Q: How does a small protein grip a surface where greasy side chains lie among charged ones and exposed loop backbone? It has to cover the hydrophobic parts without burying polar groups unpartnered. The target here is 7-methyl-GTP pyrophosphatase from Photobacterium profundum, and the design is a 65-residue minibinder.

Target: MTQPLLLASTSPFRKVLLDKFQYPFETANPNTDESSFSGESAEALVQRLAEQKAKACGNNYPEHLIIGSDQVCVINGKIIGKPHTVENACLQLKAASGQIVTFYTGLCLYNAKTGQSDVICEPFHVHFRQLTEQEIERYIEREMPLYCAGSFMCEGLGIALFNKLEGRDPNTLIGLPLIALREMLEKQGISIL

Starting binder: SFLEWLERLVVKSKRIIEDLERRLARLERSGKDPREALRVRAYLQYMRWFHTAVTEEYERVKAAQ

A model of the two together, with the target as the first chain:
């Protein structure tokens, strides 16, 4: 009998991503502190937070395989959060123009029954073309990307902002490394196919 | 102006929400495409968040003038 699967996230798009496996899962709010530590690298931060989210659900789901994930957007060595306002979205896209924007996504698969924890960080590089102010405004008006770190979404219209996308898995850029997750699940006895 | 642009975003996002609500109701009533209903529900939640944020920004900018 295989262990039940839990996604420790309230992110609607992470639910949509995981649903691509067509494998039953539950969801739960991990309700964790997402603050960074002083001097913590982006890679360390997302791995720590992914693991914290998965483990936070362990007591309430002691027989589950629990998925945690976290993601940050980095431009020129600085972690860039959600813009929260249209004005900040404009500023973020101006800063991204002509630059490489890197997303670091942490992924943890925690086996609450055994206490085993498997944690990785997967990068994804977004190469922005040069953008005019008018292009930035038109993109914001059409995509309305205030819930996204870096003020863009790669699915849909966001493809018009890039010179190239560089990474293992496009789902990683959206928020959940599915290719890596399949490998982790296999190690725990879950075969998606 | 920036305030006029924010106002257009408030109106447009509200219209998008109303369209998504109708689409979701149709999908849930039929029950035939649960994966599409999940995607529409996720996007609807996202648009509601955007609409709230841009409405707050619009009111702040309007009050400063």
């Amino acid at each position: 009998m295989t262990q039940p699967l839990l996604l420790a996230s309230t992110s609607p798009f992470r639910k949509v991503l995981l649903d691509k496996f067509q494998y039953p899962f539950e969801t739960a709010n991990p309700n964790t502190d997402e603050s960074s530590f002083s001097g913590e690298s982006a890679e360390a931060l997302v791995q720590r937070l992914a693991e914290q989210k998965a483990k936070a659900c362990g007591n309430n789901y002691p027989e589950h395989l629990i998925i945690g994930s976290d993601q940050v957007c980095v431009i020129n060595g600085k972690i860039i959060g959600k813009p929260h306002t249209v004005e900040n979205a404009c500023l973020q896209l101006k800063a991204a123009s002509g630059q490489i924007v890197t997303f670091y996504t942490g992924l943890c698969l925690y086996n609450a029954k055994t206490g085993q924890s498997d944690v990785i960080c997967e990068p994804f590089h977004v190469h922005f073309r040069q953008l005019t102010e008018q292009e930035i405004e038109r993109y914001i008006e059409r995509e309305m990307p205030l819930y996204c770190a870096g003020s863009f979404m790669c699915e849909g219209l966001g493809i018009a902002l890039f010179n190239k996308l560089e990474g293992r898995d496009p789902n990683t850029l959206i928020g959940l490394p599915l290719i890596a997750l399949r490998e982790m699940l296999e190690k725990q006895g879950i075969s998606i196919l | 102006s920036f305030l006029e642009w924010l106002e257009r975003l408030v109106v447009k996002s509200k219209r998008i929400i109303e369209d998504l609500e109708r689409r979701l109701a149709r999908l849930e009533r039929s029950g035939k495409d649960p994966r599409e209903a999940l995607r529409v529900r996720a996007y609807l939640q996202y648009m509601r968040w955007f609409h709230t944020a841009v409405t707050e920004e619009y009111e702040r900018v309007k009050a400063a003038q």

A: All structures and binding effects discussed here are computed predictions, not measurements. The binder's first helix lies against target Val86, Glu141 and Met144. Its second reaches the target helix around Pro12 and the loop from Met144 to Cys148. Each mutant is compared with the template, meaning the best design so far.

Q: Is the mutant with Lys12 to Tyr and Ser13 to Tyr worth pursuing for binding?

A: No, it is predicted to bind far worse. In the template, both first-helix residues touch target Met144, and Lys12 hydrogen-bonds to the backbone of target Glu141. The mutant cannot be placed reliably on the target. The rings may be too bulky, but neither mutation can be blamed individually.

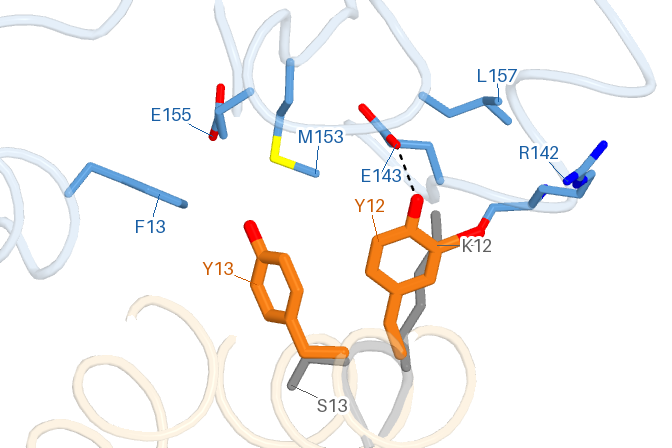
Lys12 to Tyr and Ser13 to Tyr near target Phe13, Arg142 and Glu143, with the old binder overlaid on the new pose, old side chains gray, new ones orange and target residues blue. Each close-up shows one of several predicted models, with close polar atoms joined by dashes; the text counts only contacts that most of the models share.

Q: How's binding affected by Trp5 to Phe?

A: Positively, in the prediction. This first-helix tryptophan rests on target Val86, Cys90, Glu137 and Ile140, and phenylalanine keeps all but Cys90. Binder Arg8 gains a salt bridge to target Glu141, though binder Ser13 and Leu38 lose some packing. The smaller ring may let the helix settle more favorably. This mutant becomes the template.

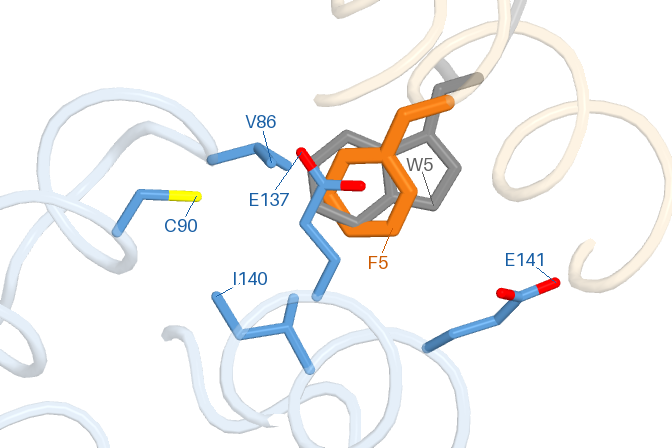
Trp5 to Phe, with target Val86, Cys90, Glu137, Ile140 and Glu141.

Q: Does binding rise after Phe2 to Leu?

A: No, predicted binding falls. Near the start of the first helix, Phe2 spans target Val86 and Glu87, whereas leucine reaches only Glu87. Binder Arg8 also switches its salt bridge from target Glu141 to Glu137. The ring probably covers the hydrophobic valine better, and it stays.

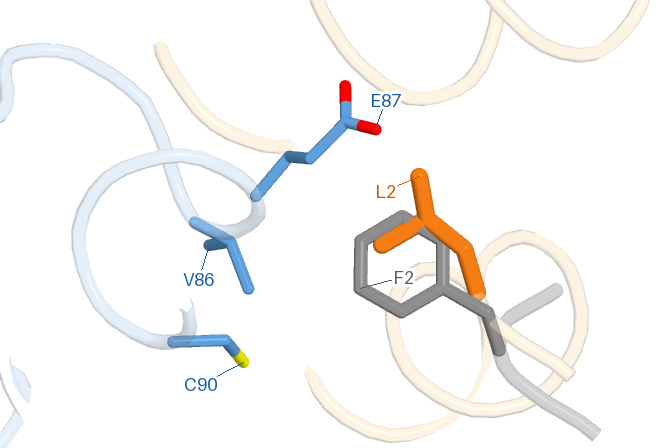
Phe2 to Leu, with target Val86, Glu87 and Cys90.

Q: Does combining Lys14 to Gln with Arg60 to Gln enhance binding?

A: No, modelled binding is essentially unaltered. Position 14, in the first helix, has no lasting target contact with either side chain. Arg60, in the second, only grazes target Thr85, and glutamine loses that touch. These charges appear to contribute little, and the template is kept.

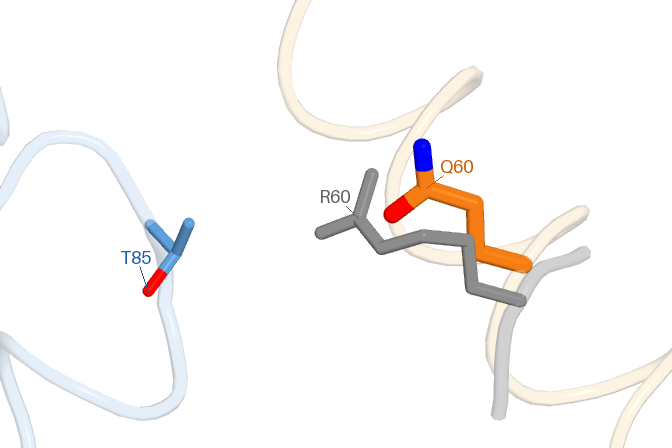
Arg60 to Gln, with target Thr85.

Q: What do you predict for target engagement after Arg8 to Phe?

A: Probably far weaker engagement. Phenylalanine still lies against target Glu141, but cannot form the salt bridge that this first-helix arginine makes. Binder Ile16 and Tyr46 also lose contacts with the target loop. Replacing a carboxylate's charged partner with a nonpolar ring is a likely cost, so Arg8 remains.

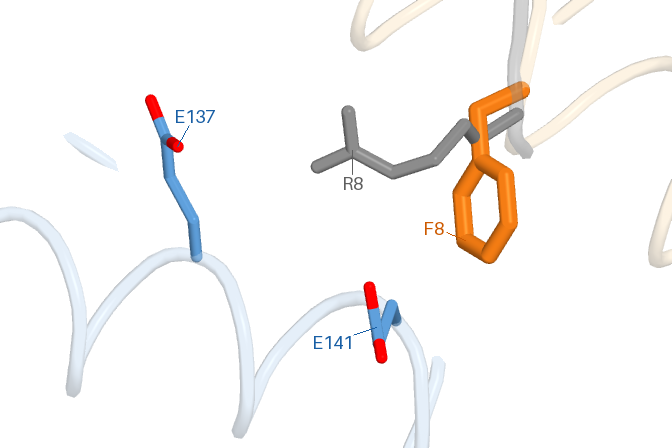
Arg8 to Phe, with target Glu137 and Glu141.

Q: Does Tyr46 to Gly improve recognition of the target?

A: No, predicted recognition worsens. From the second helix, Tyr46 hydrogen-bonds to the backbone of target Met144 and Leu146 and leans on Tyr147. Glycine loses those bonds and scarcely reaches Tyr147. It also tends to destabilize helices, which may add to the loss. The template keeps tyrosine.

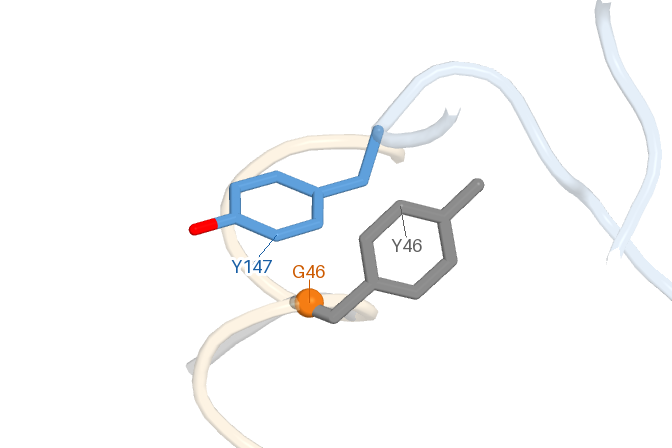
Tyr46 to Gly beside target Tyr147, with the old binder overlaid on the new pose.

Q: Is the Trp49 to Tyr mutant worth pursuing?

A: Yes, it is expected to bind better. This second-helix tryptophan contacts target Leu146, while tyrosine contacts both Leu146 and Tyr147. Nearby, binder Tyr46 trades its hydrogen bond to the backbone of target Leu146 for one to that of Glu143. The smaller aromatic seems to fit this loop better, and it enters the template.

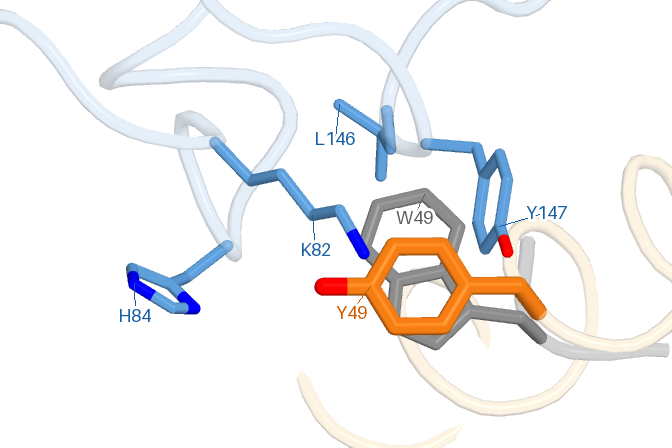
Trp49 to Tyr near target Lys82, His84, Leu146 and Tyr147, with the old binder overlaid on the new pose.

Q: How's binding affected by Ser30 to Asp together with Gln45 to Glu?

A: Positively, as computed. Gln45, in the second helix, sits against target Pro12. Glutamate keeps that contact and adds packing and a hydrogen bond with target Tyr147, plausibly because a carboxylate is a good acceptor for a tyrosine hydroxyl. Position 30, in the first helix, has no persistent target contact before or after. Neither mutation is tested alone, so the credit belongs to the pair, and both join the template.

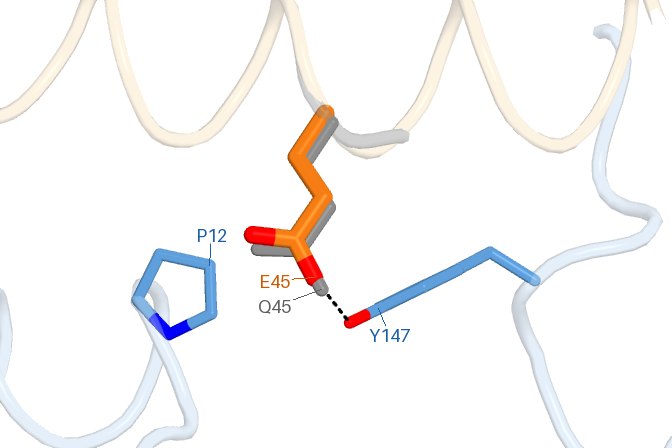
Gln45 to Glu, with target Pro12 and Tyr147.

Q: Does binding rise after Tyr49 to Trp plus Ala53 to Ser?

A: No, it is predicted to fall sharply. Tryptophan retains target Leu146 but loses Tyr147. A turn along the second helix, Ala53 only brushes target His84 and Leu146, while serine hydrogen-bonds to the His84 backbone. Binder Ala42 and Glu45 both lose target Pro12. Undoing the earlier tyrosine gain probably contributes, but serine's share is unknown. Neither mutation is kept.

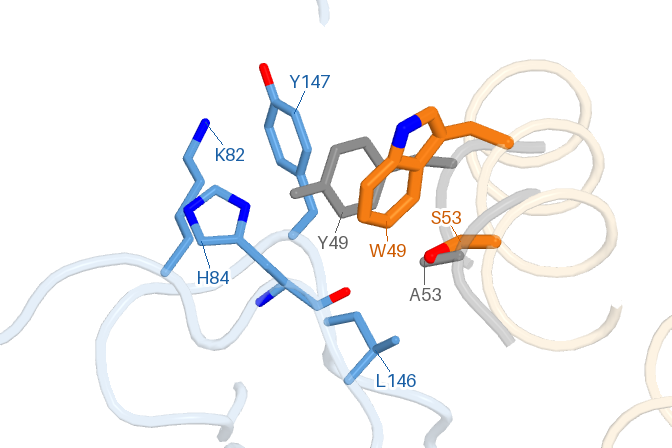
Tyr49 to Trp and Ala53 to Ser, with target Lys82, His84, Leu146 and Tyr147.

Q: Does the mutant with Phe2 to Ile and Met47 to Asn enhance binding?

A: No, it reduces predicted binding. Isoleucine gives up the ring's hold on target Val86 and Glu87. In the second helix, Met47 nestles against target Met144, which the shorter, polar asparagine hardly reaches. Either loss of hydrophobic cover could be responsible, and the template stands.

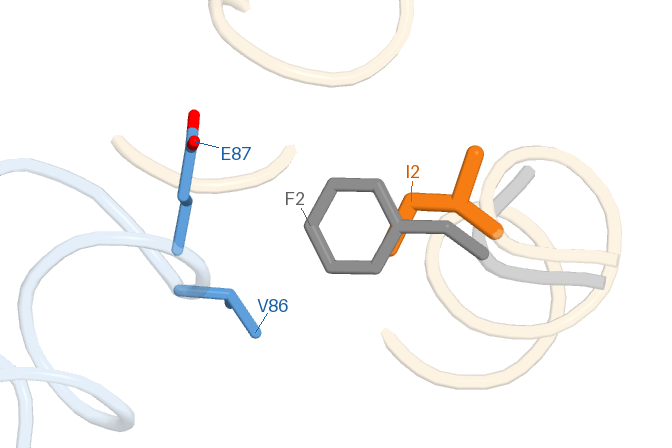
Phe2 to Ile, with target Val86 and Glu87.

Q: What is the likely consequence of Ala42 to Glu for target engagement?

A: Probably weaker engagement. This second-helix alanine fits against target Pro12, while glutamate finds no stable partner. The salt bridge from binder Arg35 to target Asp19 also disappears. A long, charged side chain seems poorly suited to this close, nonpolar contact, so alanine stays.

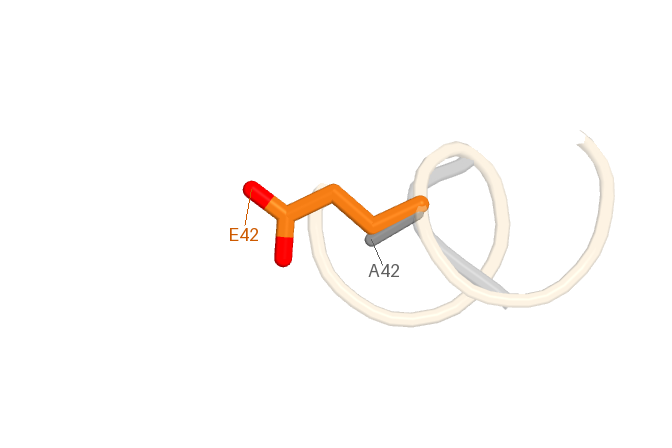
Ala42 to Glu, with the old binder overlaid on the new pose and no target residue near enough to draw.

Q: Does Phe50 to Tyr confer improved recognition?

A: No, modelled recognition worsens greatly. Both rings contact target Met144 and Leu146 from the second helix, but with tyrosine the binder shifts, and its Lys12 and Ser13 lose target Met144. The added hydroxyl may be hard to accommodate in this hydrophobic spot. Phe50 is retained.

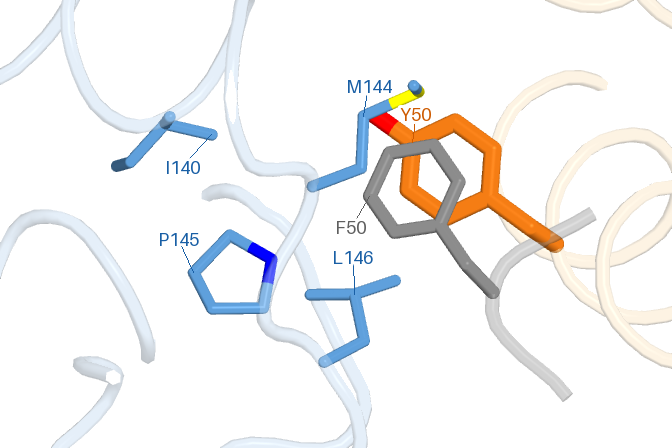
Phe50 to Tyr, with target Ile140, Met144, Pro145 and Leu146.

Q: Is Leu9 to Val worth pursuing?

A: No, it is predicted to bind far worse. From the first helix, Leu9 bridges target Val86 and Glu141, but valine reaches only Glu141. Binder Lys12 also loses its hydrogen bond to that glutamate's backbone. Valine is probably too short, and it is less comfortable in a helix. Leucine stays.

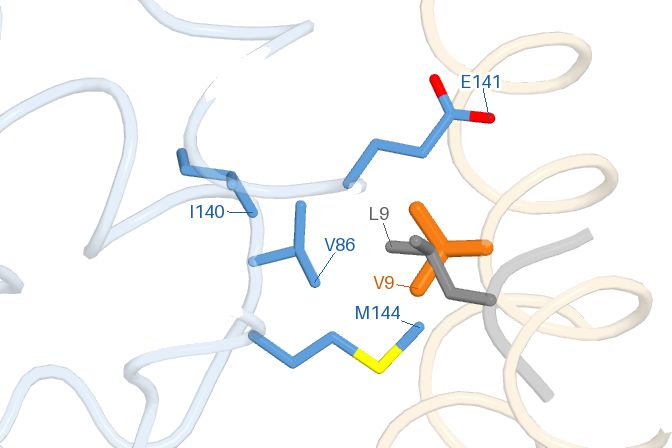
Leu9 to Val, with target Val86, Ile140, Glu141 and Met144.

Q: How's binding affected by Phe50 to Leu?

A: Very negatively, according to the prediction. Leucine touches target Met144 and Leu146 just as phenylalanine does, so those contacts don't explain the drop. Elsewhere, binder Ile16 loses target Met144, and binder Leu38 loses target Lys15 and Val16. Taken with the tyrosine mutant, this suggests that both the shape and the nonpolar character of Phe50 matter. The template is unchanged.

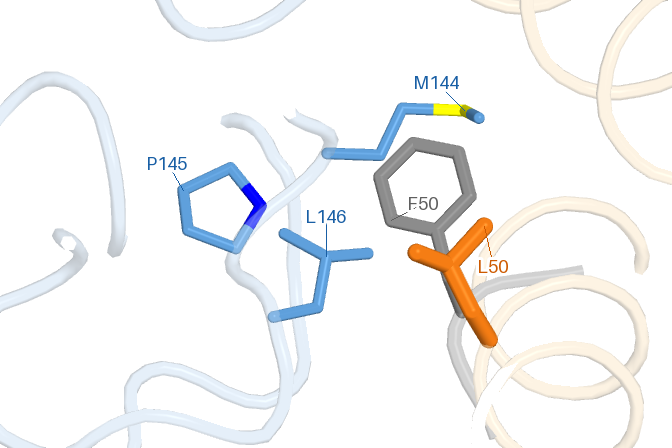
Phe50 to Leu, with target Met144, Pro145 and Leu146.

Q: Does binding rise after Leu9 to Lys?

A: No, computed binding falls steeply. Lysine still touches target Glu141 and adds a hydrogen bond to its backbone, but loses Val86. Binder Arg8 also loses its salt bridge to target Glu141. Both replacements at position 9 abandon Val86, which suggests that this hydrophobic contact is important. Leu9 remains.

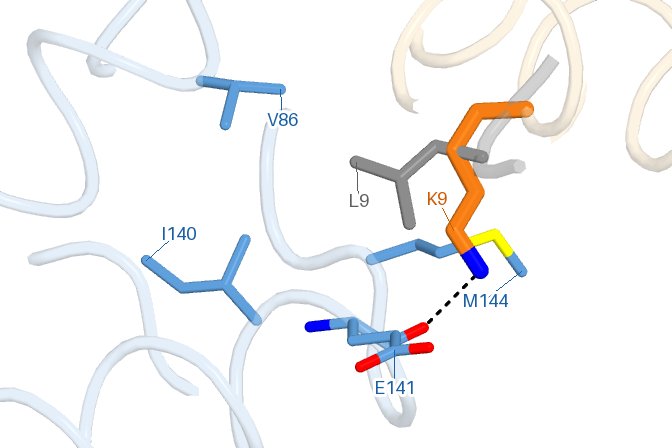
Leu9 to Lys, with target Val86, Ile140, Glu141 and Met144.

Q: Does Leu38 to Arg enhance binding?

A: No, predicted binding is about the same. Either side chain at this second-helix position lies along target Lys15, Val16 and Asp19. Arginine adds a salt bridge to Asp19, but binder Arg35 loses its own, so the exchange may simply cancel out. The mutation is not carried forward.

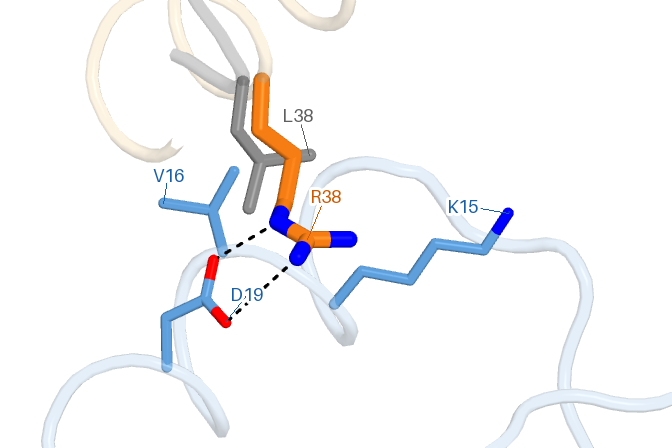
Leu38 to Arg, with target Lys15, Val16 and Asp19.

Q: Which design is best overall?

A: The template carrying Trp5 to Phe, Ser30 to Asp, Gln45 to Glu and Trp49 to Tyr. It is predicted to bind far better than the starting binder, and its interface is modelled with confidence.

Final binder: SFLEFLERLVVKSKRIIEDLERRLARLERDGKDPREALRVRAYLEYMRYFHTAVTEEYERVKAAQ

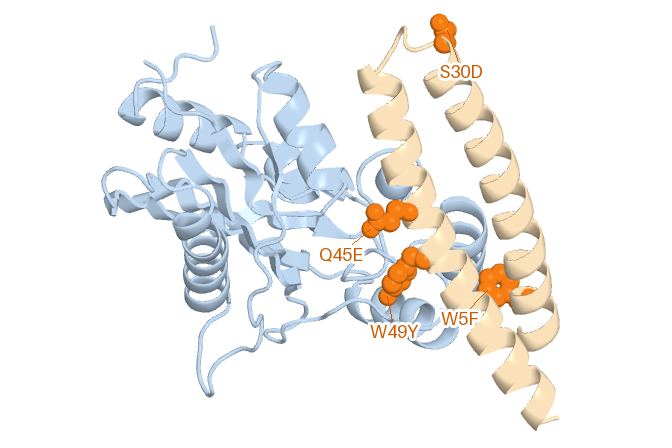
The whole final complex, with the target pale blue, the binder pale orange and side chains that differ from the start as orange spheres.

Q: What does this target want from a binder?

A: On the binder's first helix, the predictions favor hydrophobic cover for target Val86, supplied by Phe2, Phe5 and Leu9. They also favor polar partners for target Glu141: binder Arg8 for its charge and probably Lys12 for its backbone.

On the second helix, they favor aromatics against the target loop around Met144, Leu146 and Tyr147. That means binder Tyr46 for hydrogen bonds to the loop backbone, tyrosine over tryptophan at 49, and phenylalanine at 50. A small Ala42 suits target Pro12, and binder Glu45 appears to suit target Tyr147, though its benefit is seen only alongside binder Asp30. Binder positions 14, 38 and 60 tolerate the replacements tried.

The predictions argue against shortening or charging binder Leu9, swapping Arg8 for a nonpolar ring, stripping the Tyr46 side chain, placing glutamate at 42, or putting bulky rings at 12 and 13 together. Even conservative changes to Phe50 fare badly, and a new hydrogen bond or salt bridge is no assurance of better predicted binding when existing contacts are lost.